# Mutational analysis of a minibinder against a bacterial DUF433 domain-containing protein

Target, a bacterial DUF433 domain-containing protein: MRSRREKVSAPAWARHLTARADVCSGQLCAKGTRVPVAVILDSLAEGASERELLRSYPSLKPVHVRAAIAYAAHLVREEEVVPLVGRADKARREPSRRAG

Starting minibinder, 92 residues: SEEEYLRELEEAIEKGDYLRLLKLVRDQVLRDIEEKGKLSEEKKERIRALERKYAKYKEEIEEEGPEESLAKVVEALAILKEMKNIAFKPYQ

Folding the sequences together gives this model.
């Protein structure tokens, strides 16, 4: 068997986020909602408590808040900002070039 | 080790243990900076200033509890990011 183990697997927290093109224009959002991770993080940075945030966005769950914070922690490790789900800009780039 | 770091990070995230999360991220950032080496004295001073700012946020989070101070958790992560940017970005 020549198959290698998967070298890259999505972190457990990433399963609670999504970057679908038909949701939030491809922004990274809390899965099952239309709430962008950026909105979650901006709200927290402005002083919203988790309870206030969940009240403001009834579709959010505590796991979404944890995942957003985990995403922020993940970005600290990365040399540059890379959306978790397929680098949204790159994923949205049309098959742009003639095959080389 | 990288695998141990990622496992501990996921555990902290799952428990909502943001003080543990911050510690793990900070320790990794400082290790990365130390391994890079060859930082100018100016950059070292800037990083030390950010470490002091981070320490103040950490103390406040410890006193208030992380659930009551998520703003400070997010800001502490931003400080750690800036420390890494200073260390790894080209000269200015």
């Amino acid at each position: 068997m020549r198959s290698r183990r998967e070298k890259v697997s999505a972190p457990a927290w990433a399963r609670h986020l999504t970057a679908r093109a038909d949701v939030c224009s491809g922004q990274l959002c809390a899965k099952g909602t239309r709430v962008p991770v950026a909105v979650i993080l901006d709200s927290l940075a402005e002083g919203a408590s988790e309870r206030e945030l969940l009240r403001s966005y009834p579709s959010l769950k505590p796991v979404h808040v944890r995942a957003a914070i985990a995403y922020a922690a993940h970005l600290v490790r990365e040399e540059e900002v890379v959306p978790l789900v397929g680098r949204a800009d790159k994923a949205r780039r049309e098959p742009s070039r003639r095959a080389g | 080790s990288e695998e141990e770091y990622l496992r501990e990070l996921e555990e902290a995230i799952e428990k909502g243990d943001y003080l543990r999360l911050l510690k793990l991220v900070r320790d990794q950032v400082l290790r990365d900076i130390e391994e890079k080496g060859k930082l100018s004295e100016e950059k070292k001073e800037r990083i030390r200033a950010l470490e002091r700012k981070y320490a103040k946020y950490k103390e406040e989070i410890e006193e208030e509890g992380p659930e009551e101070s998520l703003a400070k958790v997010v800001e502490a992560l931003a400080i750690l990011k800036e420390m890494k940017n200073i260390a790894f970005k080209p000269y200015q």

The site on the target combined a largely hydrophobic helical surface (Leu44, Ala45, Ile69, Ala70, Ala73 and Val76) with charged residues (Glu50, Arg66 and Arg77) and a loop running from Glu78 to Val85. The starting binder met it with helices 1, 2 and 4. Each candidate was made from the best design so far, the baseline, and compared with it.

All structures and binding effects described here came from a prediction model, not from laboratory tests.

## 1. K81Y

K81Y was predicted to weaken binding. In the binder's helix 4, Lys81 had packed against target Val76 and hydrogen-bonded to the backbone of Leu75 and Glu78. Tyrosine kept Val76, reached Val81 and Val82, and bonded to the Val82 backbone instead. The added packing apparently did not make up for losing a flexible amine, which suits exposed backbone carbonyls.

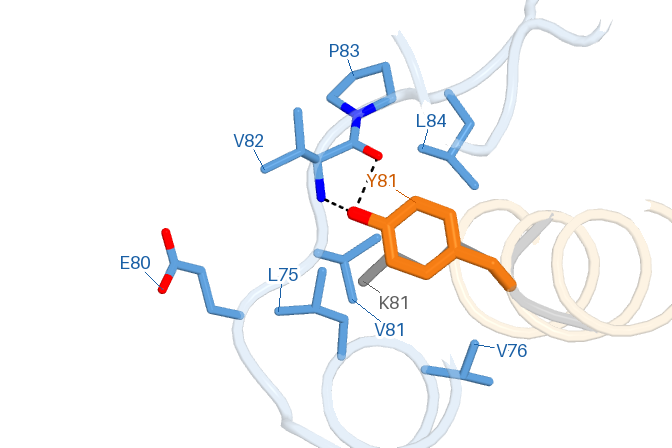
K81Y near target Leu75, Val76, Val81 and Val82, with the old binder laid onto the new pose (old side chain gray, new one orange, target residues blue). These views use one predicted model apiece and draw its polar contacts as dashes; the text counts only contacts that most of the models share.

## 2. I13L + V74E

I13L + V74E scored far below the baseline, and the model could not place the binder with confidence. Binder Ile13 (helix 1) had rested on target Trp13 and Ala70, and binder Val74 (helix 4) on Leu44 and Ala45. Burying a carboxylate against that nonpolar patch was a plausible cause, although neither mutation was tested alone.

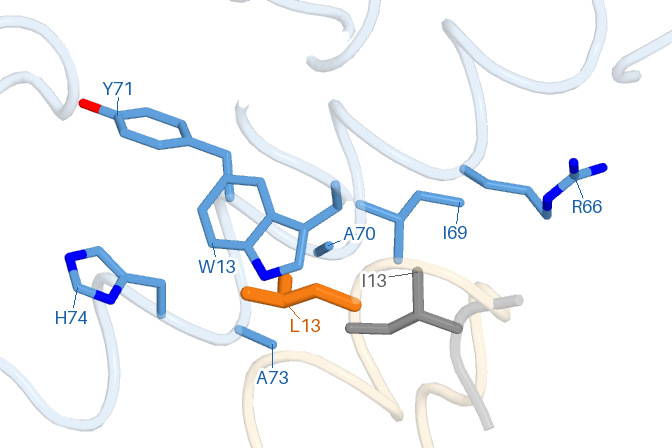
I13L laid onto the earlier pose, near target Trp13, Ile69 and Ala70.

## 3. G16E

G16E was predicted to strengthen binding and became the baseline. Gly16, in a binder loop, had only grazed target Arg66, whereas glutamate packed against it and formed a salt bridge. This pairing seemed to outweigh the nearby like charge of target Glu50. Binder Ile13 also gained contact with target Ile69, and binder Asp32 formed a salt bridge with target Arg77.

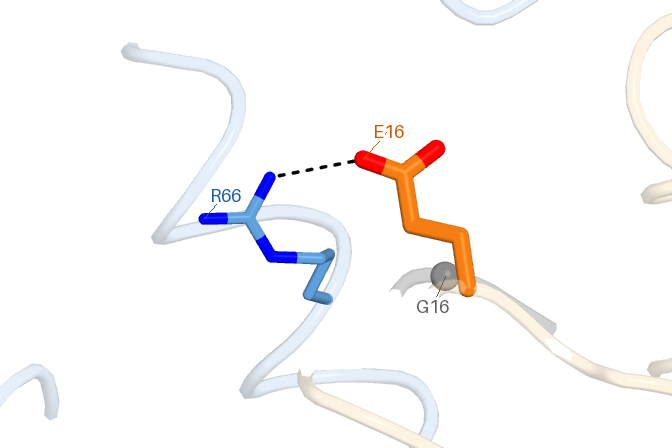
G16E beside target Arg66.

## 4. Y5Q + L21W

With Y5Q + L21W, the design was much less likely to bind, by the model. In the binder's helix 1, Tyr5 had lain against target Arg77, but glutamine found no stable partner. In helix 2, tryptophan traded Leu21's contact with target Ala73 for Ile69 and Ala70.

The pose shifted, and binder Glu2 and Glu10 lost their links to target Arg77 and to Pro11 and Ala12, respectively. The bulky indole may have displaced the binder, but its effect was not separated from that of Y5Q.

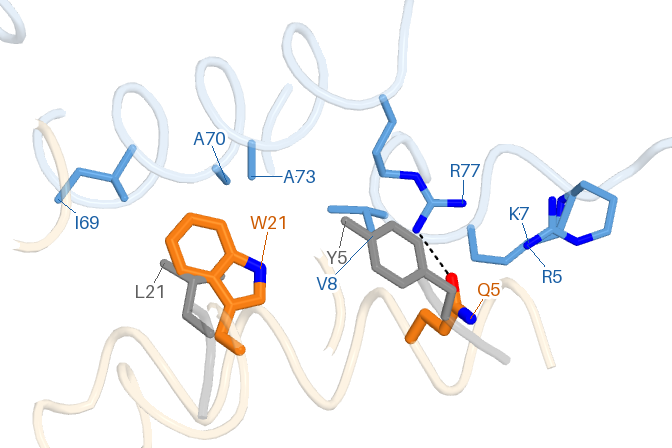
Y5Q + L21W near target Ile69, Ala70, Ala73 and Arg77, with the old binder laid onto the new pose.

## 5. Y18L

Y18L was expected to reduce affinity sharply. Tyr18, in the binder's helix 2, had packed on target Ile69, which the shorter leucine scarcely reached. Binder Ile13 also lost Ile69, and the salt bridge from binder Asp32 to target Arg77 disappeared. The aromatic ring thus appeared to help seat the binder beyond its own contact.

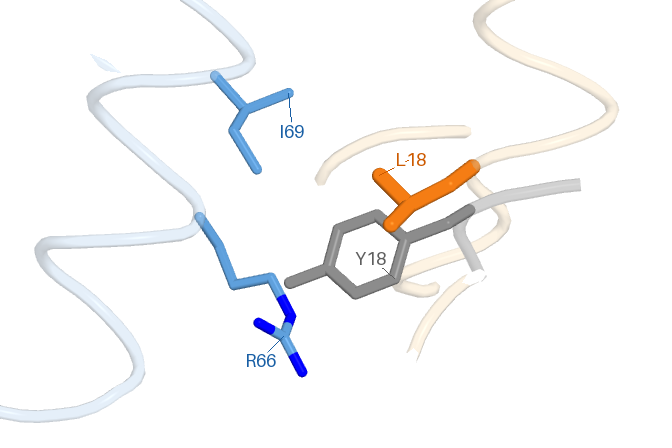
Y18L near target Arg66 and Ile69.

## 6. E10R

E10R left predicted binding essentially unchanged and was not kept. Glu10, in the binder's helix 1, had touched target Pro11 and hydrogen-bonded to the Ala12 backbone, while arginine simply packed on Ala12. Helix 4 gained some contacts and lost others. Tolerance of a charge reversal suggested that the hydrogen bond contributed little.

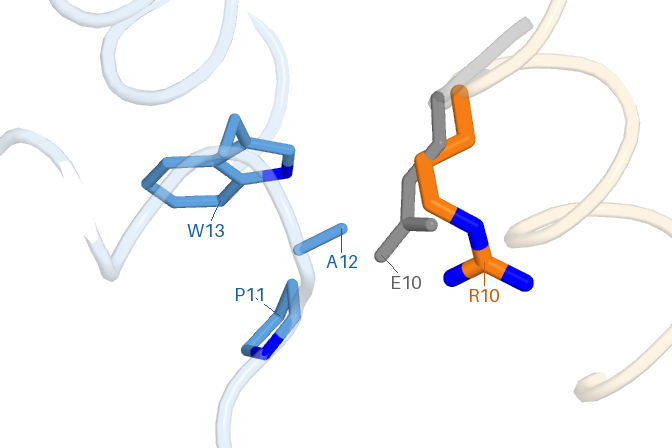
E10R near target Pro11, Ala12 and Trp13.

## 7. A71L + E75D

A71L + E75D was predicted to bind far worse. Both positions lay in the binder's helix 4, facing target Ala45. Leucine kept the contact made by Ala71 and added target Gly47, while aspartate, like Glu75, only brushed Ala45. Binder Ile13 lost target Ile69, but helix 4 gained contacts with the target's loop, so the contacts did not readily explain the drop. Crowding by leucine and aspartate's poor helix propensity were both possible causes.

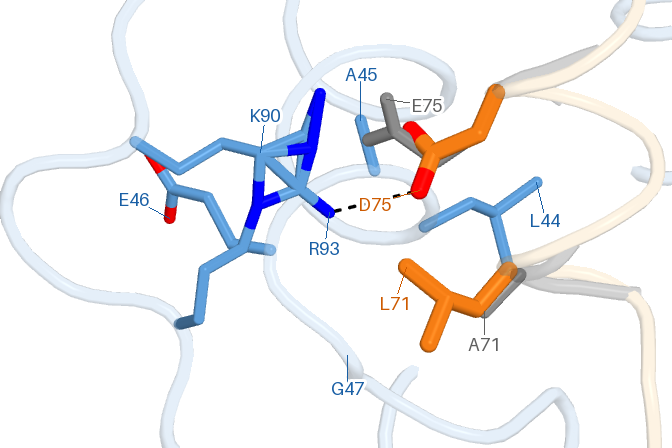
A71L + E75D near target Leu44, Ala45 and Gly47, with the old binder laid onto the new pose.

## 8. E2H + K81W

The model placed E2H + K81W far below the baseline. In the binder's helix 1, histidine replaced Glu2's salt bridge to target Arg77 with a hydrogen bond and packing. Tryptophan extended position 81's contact from target Val76 to Leu75 and Val81. Binder Gln28 and Asp32 both lost Arg77, leaving it without its acidic partners. Either mutation could have been responsible, though an aromatic residue at 81 had already fared poorly alone.

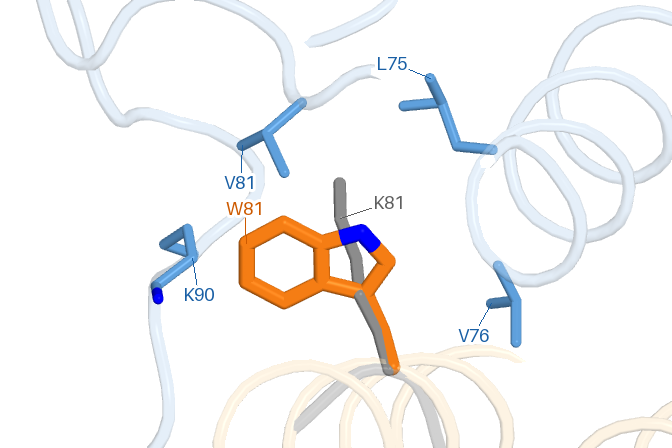
K81W near target Leu75, Val76 and Val81, with the old binder laid onto the new pose.

## 9. L70I

L70I scored about level with the baseline, which was retained. In the binder's helix 4, isoleucine preserved Leu70's contact with target Leu44 and added Glu50 and Ile69, while binder Gln28 and Asp32 lost target Arg77. The site seemed to accept either aliphatic residue of this size.

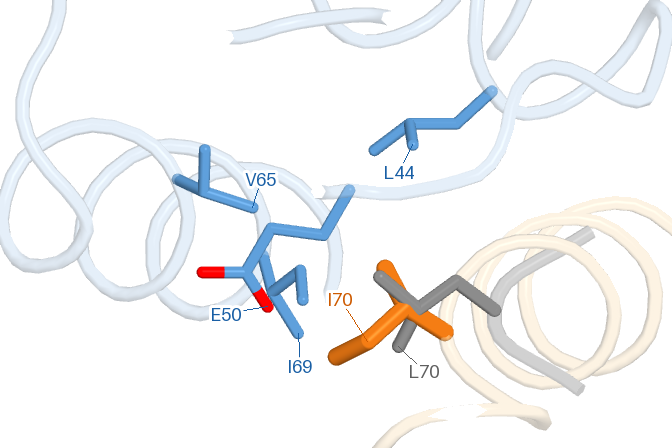
L70I among target Leu44, Glu50, Val65 and Ile69.

## 10. Y18V

Y18V was predicted to weaken binding severely, and no reliable pose emerged. Valine is shorter still than leucine and probably could not cover target Ile69 as binder Tyr18 had. The two substitutions together pointed to a need for a large side chain here.

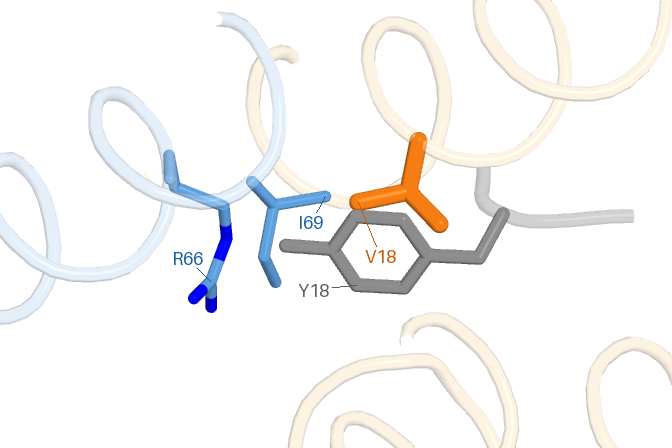
Y18V near target Arg66 and Ile69.

## 11. L21F + E67K

L21F + E67K was expected to enhance affinity, and both mutations joined the baseline. Where binder Leu21 had touched only target Ala73, phenylalanine spanned Ile69, Ala70 and Ala73. Small alanine side chains leave a shallow surface that a flat ring can cover. Binder loop position 67 made no lasting target contact as either glutamate or lysine.

Binder Ala78 also gained target Leu84, and binder Lys81 bonded to the Glu78 backbone, while binder Tyr5 and Leu77 lost contacts. Phe21 was the more obvious source of the gain, but no candidate isolated it.

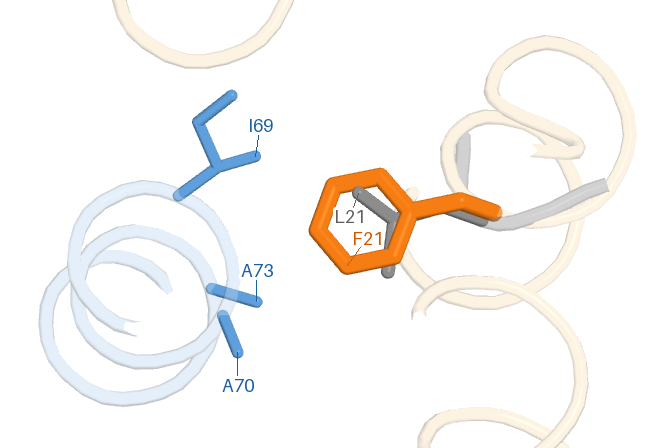
L21F against target Ile69, Ala70 and Ala73.

## 12. E10S + K81L

E10S + K81L made binding much less likely, by the model. Binder Glu10 had by then been only lightly touching target Pro11 and Ala12, and serine made no steady contact. Binder Lys81 had been bonding to the backbone of target Leu75, Glu78 and Glu80 and packing on Val76, Val82 and Leu84. Leucine, which has no side-chain donor, retained only Val76. Binder Gln28 and Asp32 also lost target Arg77. Given the earlier tolerance at position 10, K81L was the likelier cause.

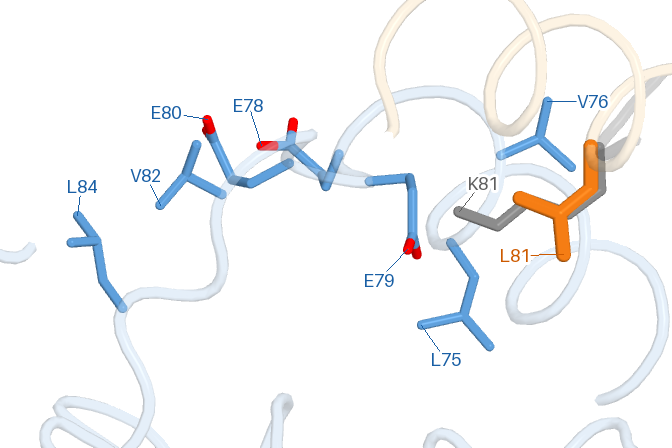
K81L near target Leu75, Val76, Glu78, Glu80, Val82 and Leu84.

## 13. D32E + A78F

Predicted binding was far worse with D32E + A78F. Asp32, in the binder's helix 2, had formed a salt bridge with target Arg77, but the longer glutamate did not hold it despite having the same charge. In helix 4, phenylalanine gave up Ala78's contact with target Leu84 and only skimmed Ala45. Binder Lys81 and Asn85 also lost contacts with the target's loop. Both mutations added size where the fit may already have been close, and their effects could not be separated.

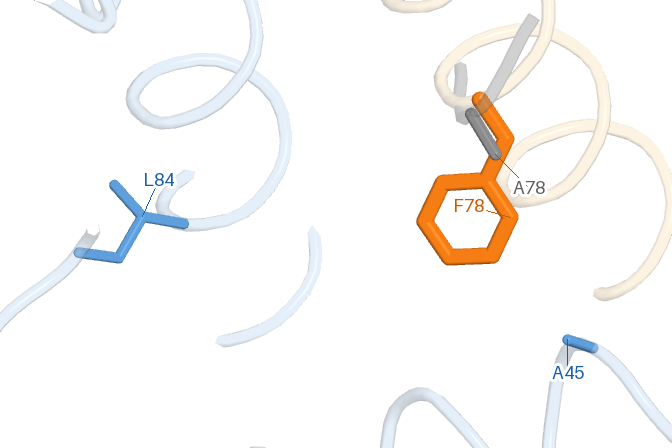
A78F near target Ala45 and Leu84.

## 14. E16G + E75K

E16G + E75K fell far below the baseline in the prediction. Returning binder position 16 to glycine removed the salt bridge and packing with target Arg66. Binder Lys75 packed on target Ala45 more closely than glutamate had, but binder Phe21 lost target Ala70, and binder Gln28 and Asp32 lost packing on Arg77. The result agreed with the earlier gain from G16E, although E75K may have contributed.

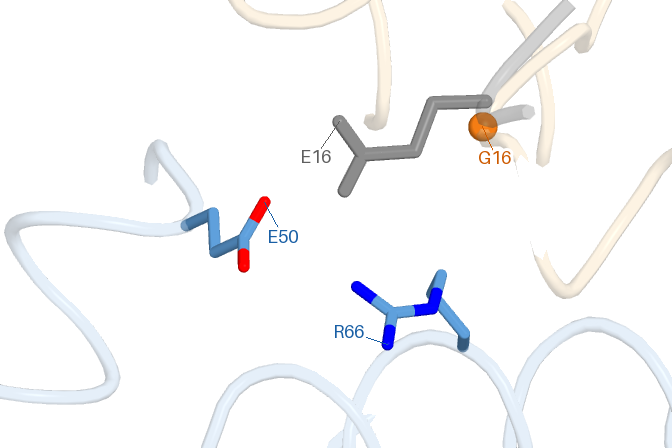
E16G near target Glu50 and Arg66.

## 15. F88N

F88N was expected to reduce affinity substantially. Phe88, near the end of the binder's helix 4, had packed on target Glu79, which the small, polar asparagine hardly met. The pose shifted, and binder Gln28 and Asp32 came away from target Arg77. The ring probably helped hold this end of the binder against the target's loop.

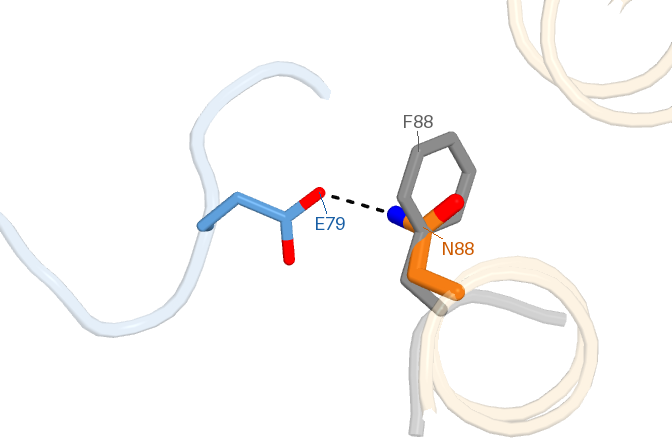
F88N beside target Glu79, with the old binder laid onto the new pose.

## 16. K89Y

K89Y made no appreciable difference to predicted binding and was not carried forward. In the binder's terminal loop, lysine and tyrosine alike only grazed target Val81, consistent with a position at the margin of the interface.

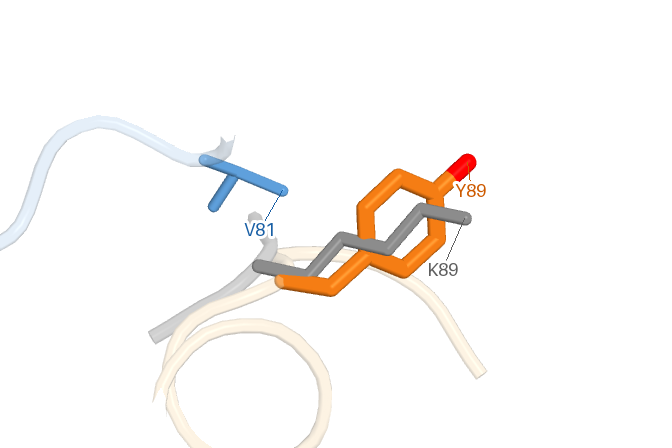
K89Y beside target Val81.

## 17. L70W

L70W was predicted to bind worse than the baseline. Binder Leu70 had bridged target Leu44 and Ile69, whereas tryptophan touched only Ile69, and binder Tyr18 lost its own contact with that residue. A space that accepted leucine or isoleucine was probably too tight for an indole.

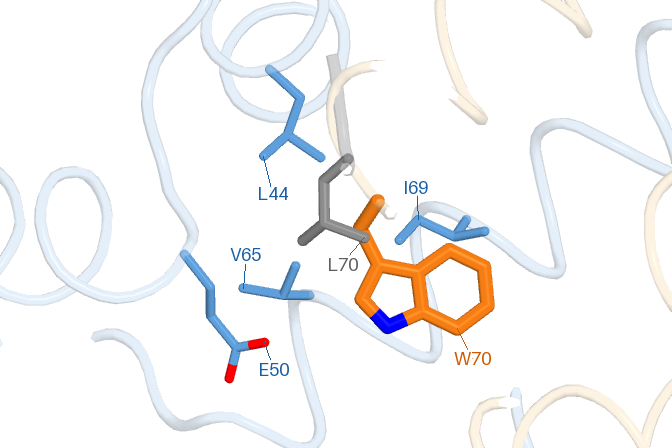
L70W among target Leu44, Glu50, Val65 and Ile69.

## 18. E16Q + K81A

E16Q + K81A was predicted to weaken binding greatly. Binder Gln16 still lay against target Arg66 but, being neutral, formed no salt bridge. Binder Ala81 kept target Val76 and Leu84 while losing Val82 and the lysine's backbone hydrogen bonds. Binder Lys84 picked up contacts with the target's loop, evidently without compensating. Both lost polar interactions probably mattered, in unknown proportion.

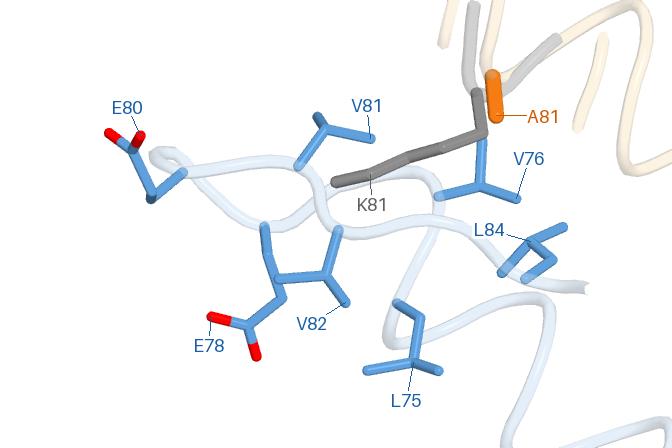
K81A near target Leu75, Val76, Glu78, Glu80, Val82 and Leu84.

## 19. F21Y + V25F

F21Y + V25F scored far below the baseline and yielded no dependable pose. In the binder's helix 2, Phe21 had covered target Ile69, Ala70 and Ala73, and Val25 had met Val76. A hydroxyl on this nonpolar surface, a second ring one helical turn away, or both may have prevented close packing.

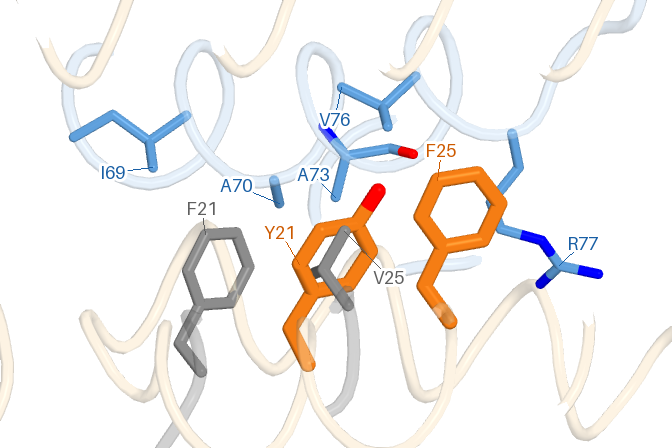
F21Y + V25F laid onto the earlier pose, near target Ile69, Ala70, Ala73 and Val76.

## Final design

The best design was candidate 11, carrying G16E + L21F + E67K. It was predicted to bind far better than the starting design, and its interface was modelled with confidence.

Final sequence: SEEEYLRELEEAIEKEDYLRFLKLVRDQVLRDIEEKGKLSEEKKERIRALERKYAKYKEEIEEEGPKESLAKVVEALAILKEMKNIAFKPYQ

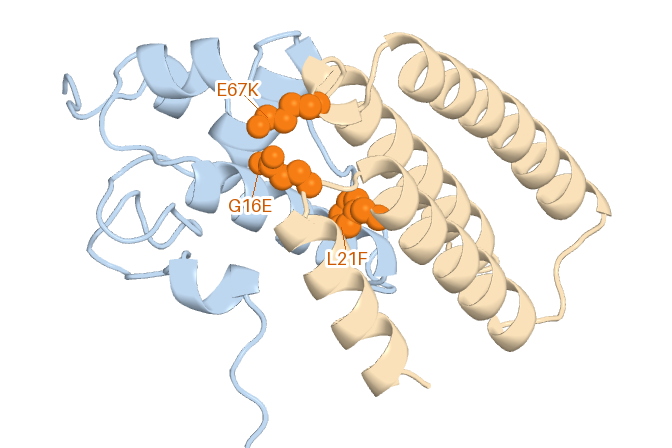
The final complex, with the target in pale blue, the binder in pale orange and the side chains that differ from the start as orange spheres.

## What the predictions favored

The predictions favored a closely fitted hydrophobic core. Binder Tyr18 and Phe21, supported by Ile13, covered the target surface formed by Ile69, Ala70 and Ala73. Medium-sized aliphatic residues at binder positions 70 and 74 suited target Leu44 and Ala45, while binder Val25 and Leu77 met Val76.

Around that core, the model favored acidic partners for the target's arginines: binder Glu16 for Arg66, and binder Glu2 and Asp32 for Arg77. Along the target's loop, it favored a lysine at binder position 81 to donate backbone hydrogen bonds, and a phenylalanine at 88 to pack on Glu79. Binder positions 10 and 89 tolerated quite different side chains.

The clearest changes to avoid were shrinking binder Tyr18 or Phe88, putting tryptophan at 70, and replacing Lys81. Evidence from paired mutations also argued, less directly, against removing the charge at 16, introducing one at 74, or adding bulk at 25, 71 and 78, or beyond phenylalanine at 21. Extra contacts alone did not reliably improve predicted binding.